# Tuning a minibinder against a ribonuclease P protein

The target is the ribonuclease P protein component from a Clostridiales bacterium: MQQQYRIRKNGHFRFVYRRGKHASGKLIRLHYVKARRIQVGFSVSRQVGGAVTRNLVKRRLRESFRHLIPDVKGGHYVFTANPASALASYQELSNQMRALLSRVDALKGAP

The starting design is a 73-residue minibinder: SRALRAYLRVLRRAVRKKRAGTLTTDDDDDFKYAYIEFKDDLLDDPELRPYARALERFHDAFSREFTRALRAQ

A model of the two together, with the target as the first chain:
Amino acid sequence: MQQQYRIRKNGHFRFVYRRGKHASGKLIRLHYVKARRIQVGFSVSRQVGGAVTRNLVKRRLRESFRHLIPDVKGGHYVFTANPASALASYQELSNQMRALLSRVDALKGAP
Amino acid sequence: SRALRAYLRVLRRAVRKKRAGTLTTDDDDDFKYAYIEFKDDLLDDPELRPYARALERFHDAFSREFTRALRAQ
């Protein structure tokens, strides 16, 4: 994922958390603010595990979203991983991510 | 540009309210919304795109001041 698409600043994360549409699942949560350009941030709870585990979960989330970029509307996205995500398969994470994107109306139209 | 004028308007309001000790999270949010629109206008125009980094540095300086002020109030 290109570095210019990443949200890095705590103030930006807090803004999206506060003003974004929200959807939650067992594995991950999503906050979304509509905008022209895609910006994405990933947060992994300390309860998910140690640093190695948290980095693995974060990398899986990045990869899942990268594959969905052609299908999503412009906007600023923050994905937050819940503890259950540490035991989830990549496919389970990817499926829930798409479901949450649909719930906040962030998927480009489907007939 | 309309986005530039909107950005400067909300910036001036936020600065005024910070000095008065009345800055709110809504003021800070308006500032961030206006920034997003203005930066995207710069990025959409090839002649203005090179200025987006300077705008980001300018915006971040004020954003840090507003965050500090909100914590102190």
């Amino acid at each position: 994922m290109q570095q210019q698409y990443r949200i890095r600043k705590n103030g930006h994360f807090r803004f999206v958390y506060r003003r974004g549409k929200h959807a939650s699942g067992k594995l991950i949560r999503l906050h979304y603010v509509k905008a022209r350009r895609i910006q994405v941030g990933f947060s992994v709870s300390r309860q998910v595990g140690g640093a190695v585990t948290r980095n693995l979960v974060k990398r899986r989330l990045r990869e899942s979203f990268r594959h969905l970029i052609p299908d999503v509307k412009g906007g600023h996205y923050v994905f937050t991983a819940n503890p259950a995500s540490a035991l989830a398969s990549y496919q389970e994470l990817s499926n829930q991510m798409r479901a949450l994107l649909s719930r906040v109306d962030a998927l480009k139209g489907a007939p | 540009s309309r986005a530039l004028r909107a950005y400067l308007r909300v910036l001036r309001r936020a600065v005024r309210k910070k000095r008065a000790g009345t800055l709110t999270t809504d003021d800070d949010d308006d500032f961030k919304y206006a920034y997003i629109e203005f930066k995207d206008d710069l990025l959409d125009d090839p002649e203005l795109r090179p200025y987006a980094r300077a705008l980001e540095r300018f915006h971040d300086a004020f954003s840090r001041e507003f965050t500090r002020a909100l914590r102190a109030q």

The target site comprises helical residues G11, H12, R14, F15, R18 and R19, strand residue H76, and loop residues R8, K9, A35, R36 and R37. All structures and binding effects here come from computation rather than experiment. Each round makes one substitution in the baseline, the best binder so far.

## Round 1: D to E at position 40

Problem: What is D to E at position 40, in binder helix 2, likely to do to binding?

Solution: Likely diminish it. Glutamate keeps the charge and adds length, but neither version can be placed reliably on the target, so contacts offer no explanation. The starting design remains the baseline.

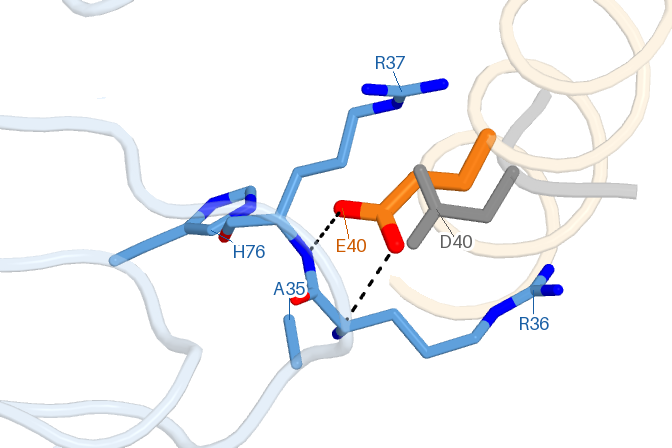
D to E at position 40, with the old side chain gray, the new one orange, and target A35, R36, R37 and H76 blue. Only one of the repeated predictions is pictured each time, with dashes for its possible hydrogen bonds; the text follows the consensus of the predictions, so the two can differ.

## Round 2: E to M at position 37

Problem: Would E to M at position 37, in helix 2, be expected to raise or lower binding?

Solution: Lower it, most likely. An acid gives way to a flexible nonpolar side chain, but both binding modes are uncertain, leaving the cause unknown. E37 stays.

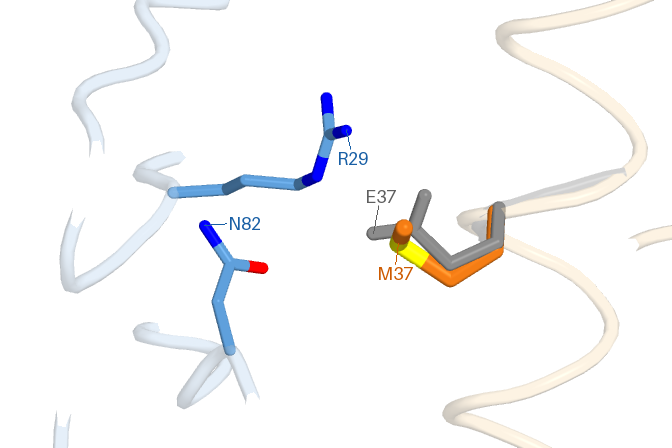
E to M at position 37 near target R29 and N82, with the old binder overlaid on the new pose.

## Round 3: Y to A at position 33

Problem: Would Y to A at position 33, in helix 2, likely compromise the binder's hold?

Solution: Unlikely; the hold would probably tighten greatly. With tyrosine the binder has no dependable placement, whereas with alanine it settles with A33 against target F15. The bulky ring may have kept the helix from approaching closely. A33 enters the baseline.

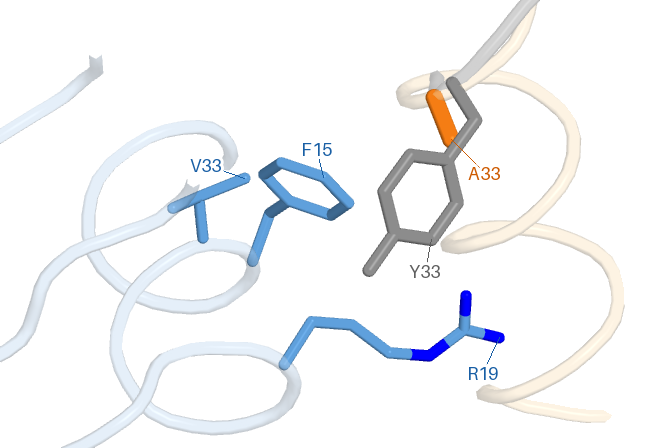
Y to A at position 33, with target F15, R19 and V33.

## Round 4: I to D at position 36

Problem: Explain briefly how I to D at position 36, in helix 2, changes predicted binding.

Solution: It sharply erodes predicted binding. I36 rests against target H12, F15 and H76, while the aspartate variant has no clear docking position. Burying a charge among these rings is probably costly, as is losing the nonpolar packing. I36 stays.

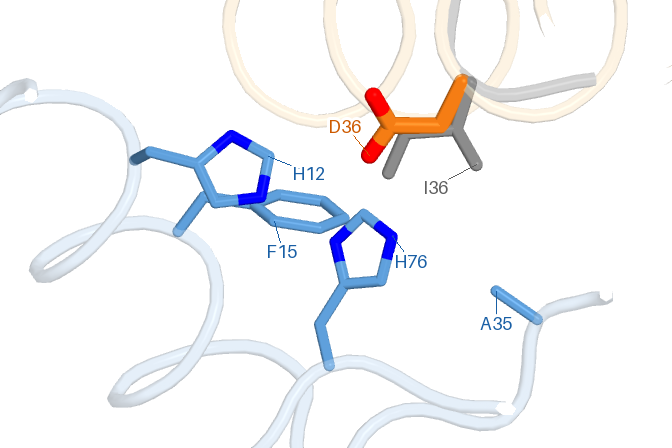
I to D at position 36, overlaid on the earlier pose, with target H12, F15, A35 and H76.

## Round 5: T to D at position 67

Problem: Does the variant with T to D at position 67, in helix 3, gain or lose predicted affinity?

Solution: It gains predicted affinity. Threonine only grazes target R14, whereas aspartate forms a salt bridge with it. Pairing opposite charges plausibly accounts for the gain, and D67 is carried forward.

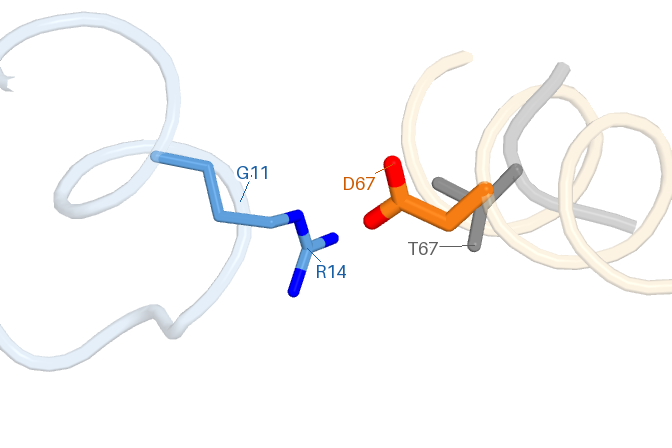
T to D at position 67, with target G11 and R14.

## Round 6: L to E at position 43

Problem: What is L to E at position 43, in helix 2, likely to do to binding?

Solution: Likely diminish it greatly. Both residues lie against target R37 and hydrogen-bond to it through their backbone, and glutamate adds a salt bridge. Elsewhere, binder T25 and D26 gain polar contacts with target R18, but D26 loses its salt bridge and backbone hydrogen bond to target R19. That shift may outweigh the new charge pair, since the local contacts do not explain the loss. L43 stays.

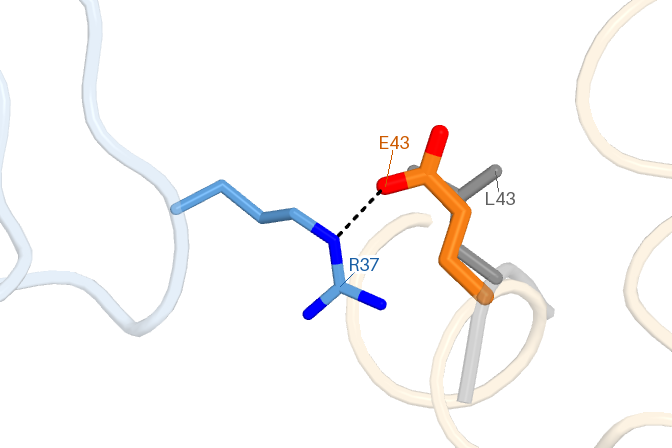
L to E at position 43, with target R37.

## Round 7: D to G at position 40

Problem: Relative to the baseline, would D to G at position 40 be expected to raise or lower binding?

Solution: Lower it, most likely by a wide margin. D40 nestles against target R36 and R37, forming a salt bridge with the latter. With glycine, the binder's placement becomes uncertain, perhaps because the acid is gone and the helix is more flexible. D40 stays.

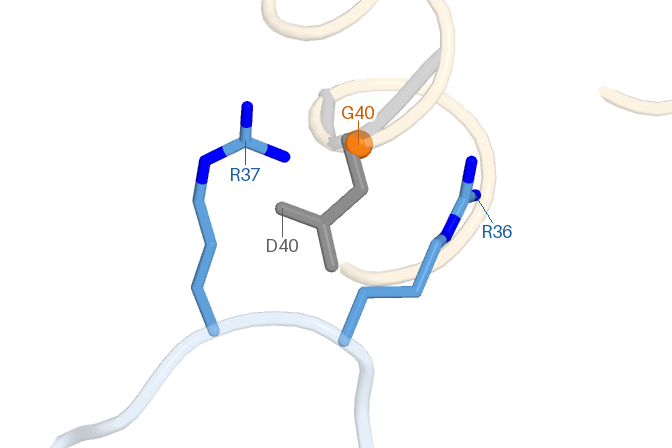
D to G at position 40, overlaid on the earlier pose, with target R36 and R37.

## Round 8: D to L at position 26

Problem: Would D to L at position 26, early in helix 2, likely compromise the binder's hold?

Solution: Yes, probably severely. D26 engages target R19 through a salt bridge and a backbone hydrogen bond, while leucine merely brushes it. Binder I36 also loses contact with target H12. The lost pairing with R19 seems the likeliest cause, and D26 stays.

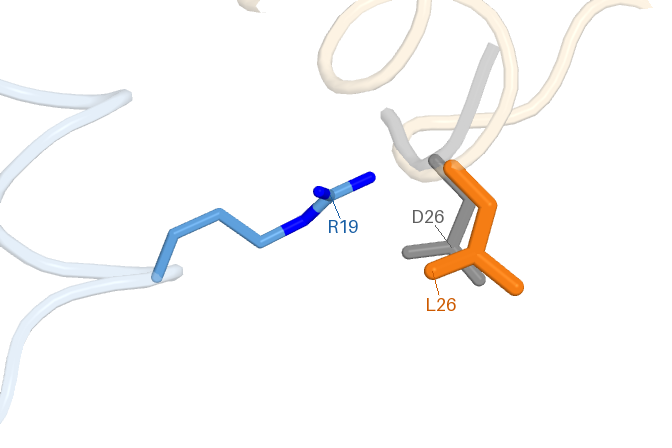
D to L at position 26, with target R19.

## Round 9: D to N at position 40

Problem: How does D to N at position 40 change modelled binding?

Solution: It erodes modelled binding drastically. Asparagine is about the size of aspartate but cannot form the salt bridge to target R37, and the variant no longer docks convincingly. This suggests that the charge itself matters. The baseline is unchanged.

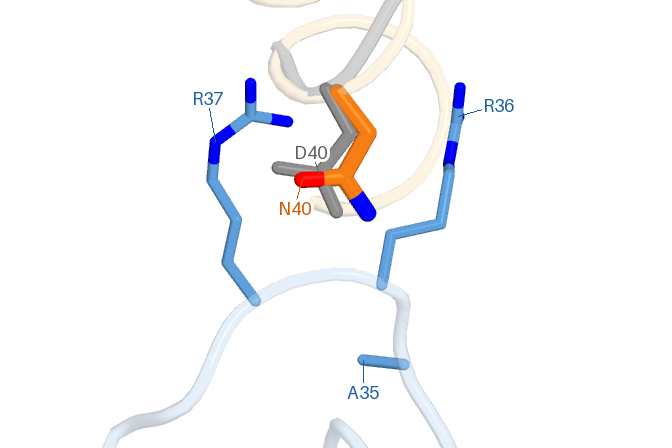
D to N at position 40, overlaid on the earlier pose, with target A35, R36 and R37.

## Round 10: S to E at position 63

Problem: With S to E at position 63, in helix 3, is the binder expected to gain or lose affinity?

Solution: It is expected to gain affinity. Serine makes no lasting contact, while the longer, charged glutamate reaches target K9 in a salt bridge, the probable source of the gain. Binder I36 loses contact with target H12, which suggests that this contact is dispensable. E63 joins the baseline.

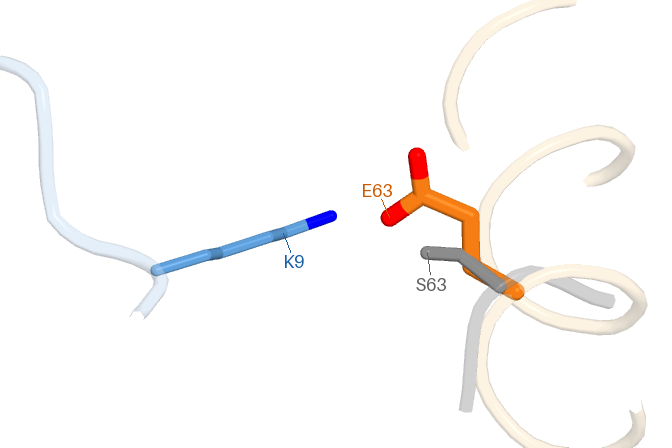
S to E at position 63, with target K9.

## Round 11: D to E at position 29

Problem: What is D to E at position 29, in helix 2, likely to do to binding?

Solution: Likely diminish it. D29 sits against target F15 and R19 and forms salt bridges with R18 and R19. Glutamate keeps all of this and adds packing against R18, so the contacts do not explain the decline. D29 stays.

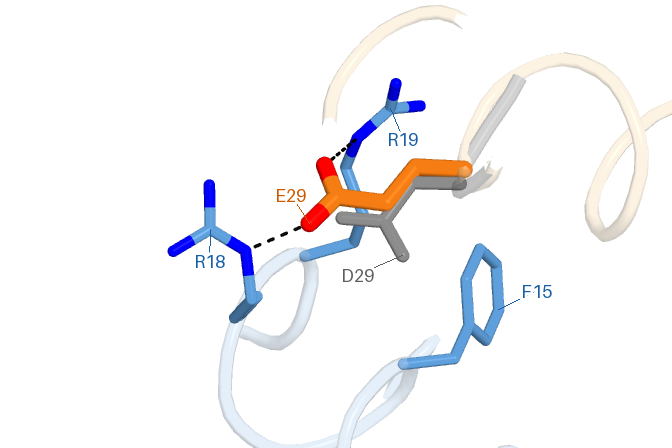
D to E at position 29, with target F15, R18 and R19.

## Round 12: K to W at position 32

Problem: Would K to W at position 32, in helix 2, be expected to raise or lower binding?

Solution: Raise it, most likely. Lysine lies against target G11 and F15, and tryptophan's broad ring covers H12 as well. Binder T25 and D29 now press against target R18, and binder D28 forms a salt bridge with it, although E63 loses its bridge to target K9. Wider packing and the removal of a positive charge beside a basic surface may both help. W32 is carried forward.

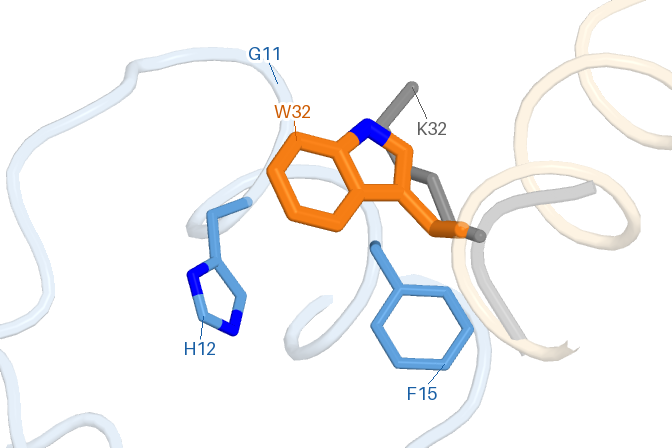
K to W at position 32, with target G11, H12 and F15.

## Round 13: E to Y at position 37

Problem: Would E to Y at position 37 likely compromise the binder's hold?

Solution: Yes, a large loss is predicted. E37 makes a salt bridge and a backbone hydrogen bond to target R36, whereas the tyrosine variant finds no well-defined placement. As methionine also lost ground here, the position appears to need its negative charge. E37 stays.

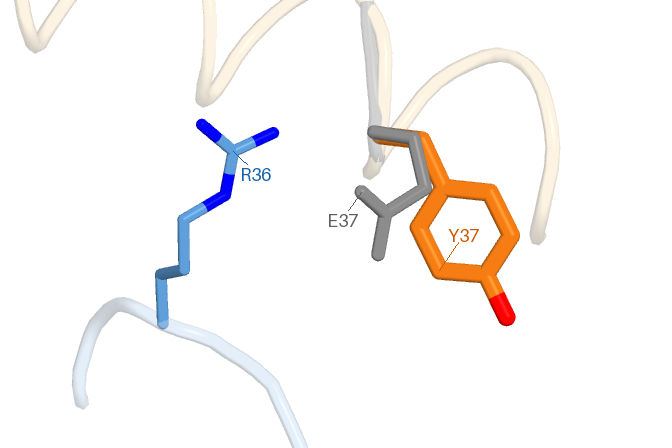
E to Y at position 37, overlaid on the earlier pose, with target R36.

## Round 14: W to R at position 32

Problem: Explain briefly how W to R at position 32 changes computed binding.

Solution: It erodes computed binding. Arginine still touches target G11 and F15, but gives up H12 and brings a positive charge near target R14. Binder E63 regains its bridge to target K9, while binder D28 loses its bridge to target R18. Repulsion and reduced packing are plausible causes, and W32 stays.

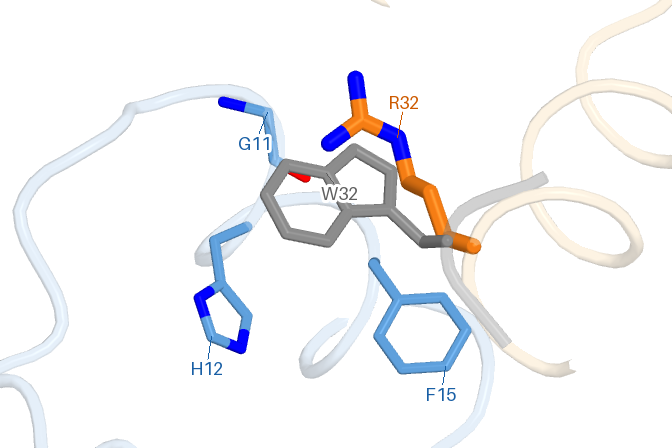
W to R at position 32, with target G11, H12 and F15.

## Round 15: D to E at position 40

Problem: On the current baseline, does D to E at position 40 bring a gain or loss of predicted affinity?

Solution: Predicted affinity falls. Aspartate lies against target R36 and R37 and pairs its charge with R37. Glutamate hydrogen-bonds to the backbone of both, but moves the salt bridge to R36 and stops packing against R37. Taken with glycine and asparagine, this suggests that both charge and short reach matter. D40 stays.

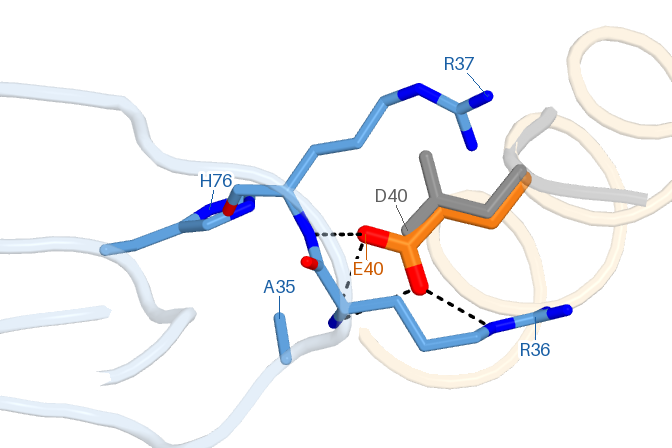
D to E at position 40, with target A35, R36, R37 and H76.

## Round 16: D to E at position 29

Problem: With W32 now in the binder, what is D to E at position 29 likely to do to binding?

Solution: Likely diminish it greatly. Glutamate keeps the packing and salt bridges with target R18 and R19 but leaves F15. Binder T25 loses contact with target R18, and D26 loses its bonds to target R19. New contacts from binder D28, W32 and D40 to target R14, K9 and R36, respectively, apparently fail to compensate. The longer acid may fit less well in both backgrounds, though only here do lost contacts support that reading. D29 stays.

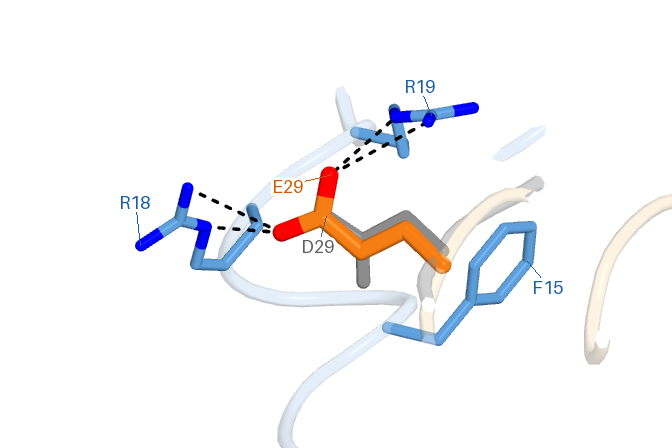
D to E at position 29, with target F15, R18 and R19.

## The resulting design

The best design comes from round 12 and is predicted to bind far better than the start. It combines K to W at position 32, Y to A at position 33, S to E at position 63 and T to D at position 67.

Its sequence is: SRALRAYLRVLRRAVRKKRAGTLTTDDDDDFWAAYIEFKDDLLDDPELRPYARALERFHDAFEREFDRALRAQ

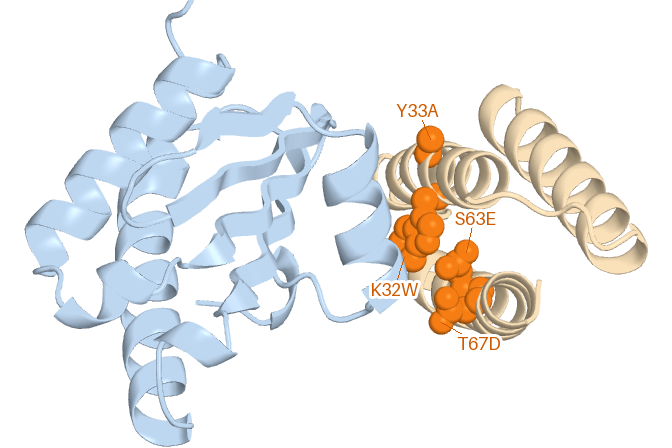
The final complex, with the target pale blue, the binder pale orange, and side chains that differ from the start as orange spheres.

## What this target wants from a binder

The predictions favor a nonpolar patch on binder helix 2, centred on target F15: a broad aromatic at position 32, a small residue at 33 and a hydrophobic one at 36.

Around that patch, they favor acids. Binder D26, D28, D29 and D30 meet the target's R18 and R19 pair, while binder E37, D40, D41 and D44 meet the loop bearing R36 and R37. On helix 3, E56, D60 and D67 pair with target R8, K9 and R14, respectively. Glutamate is also favored at 63, although its salt bridge is absent from the final model. The acids at 28, 30, 41, 44, 56 and 60 are never varied, so their value is inferred from contacts alone.

The predictions disfavor tyrosine at 33, a positive charge at 32, uncharged replacements at 26, 37 or 40, and lengthening aspartate to glutamate at 29 or 40. They also disfavor trading I36 or L43 for an acid, even against so basic a surface.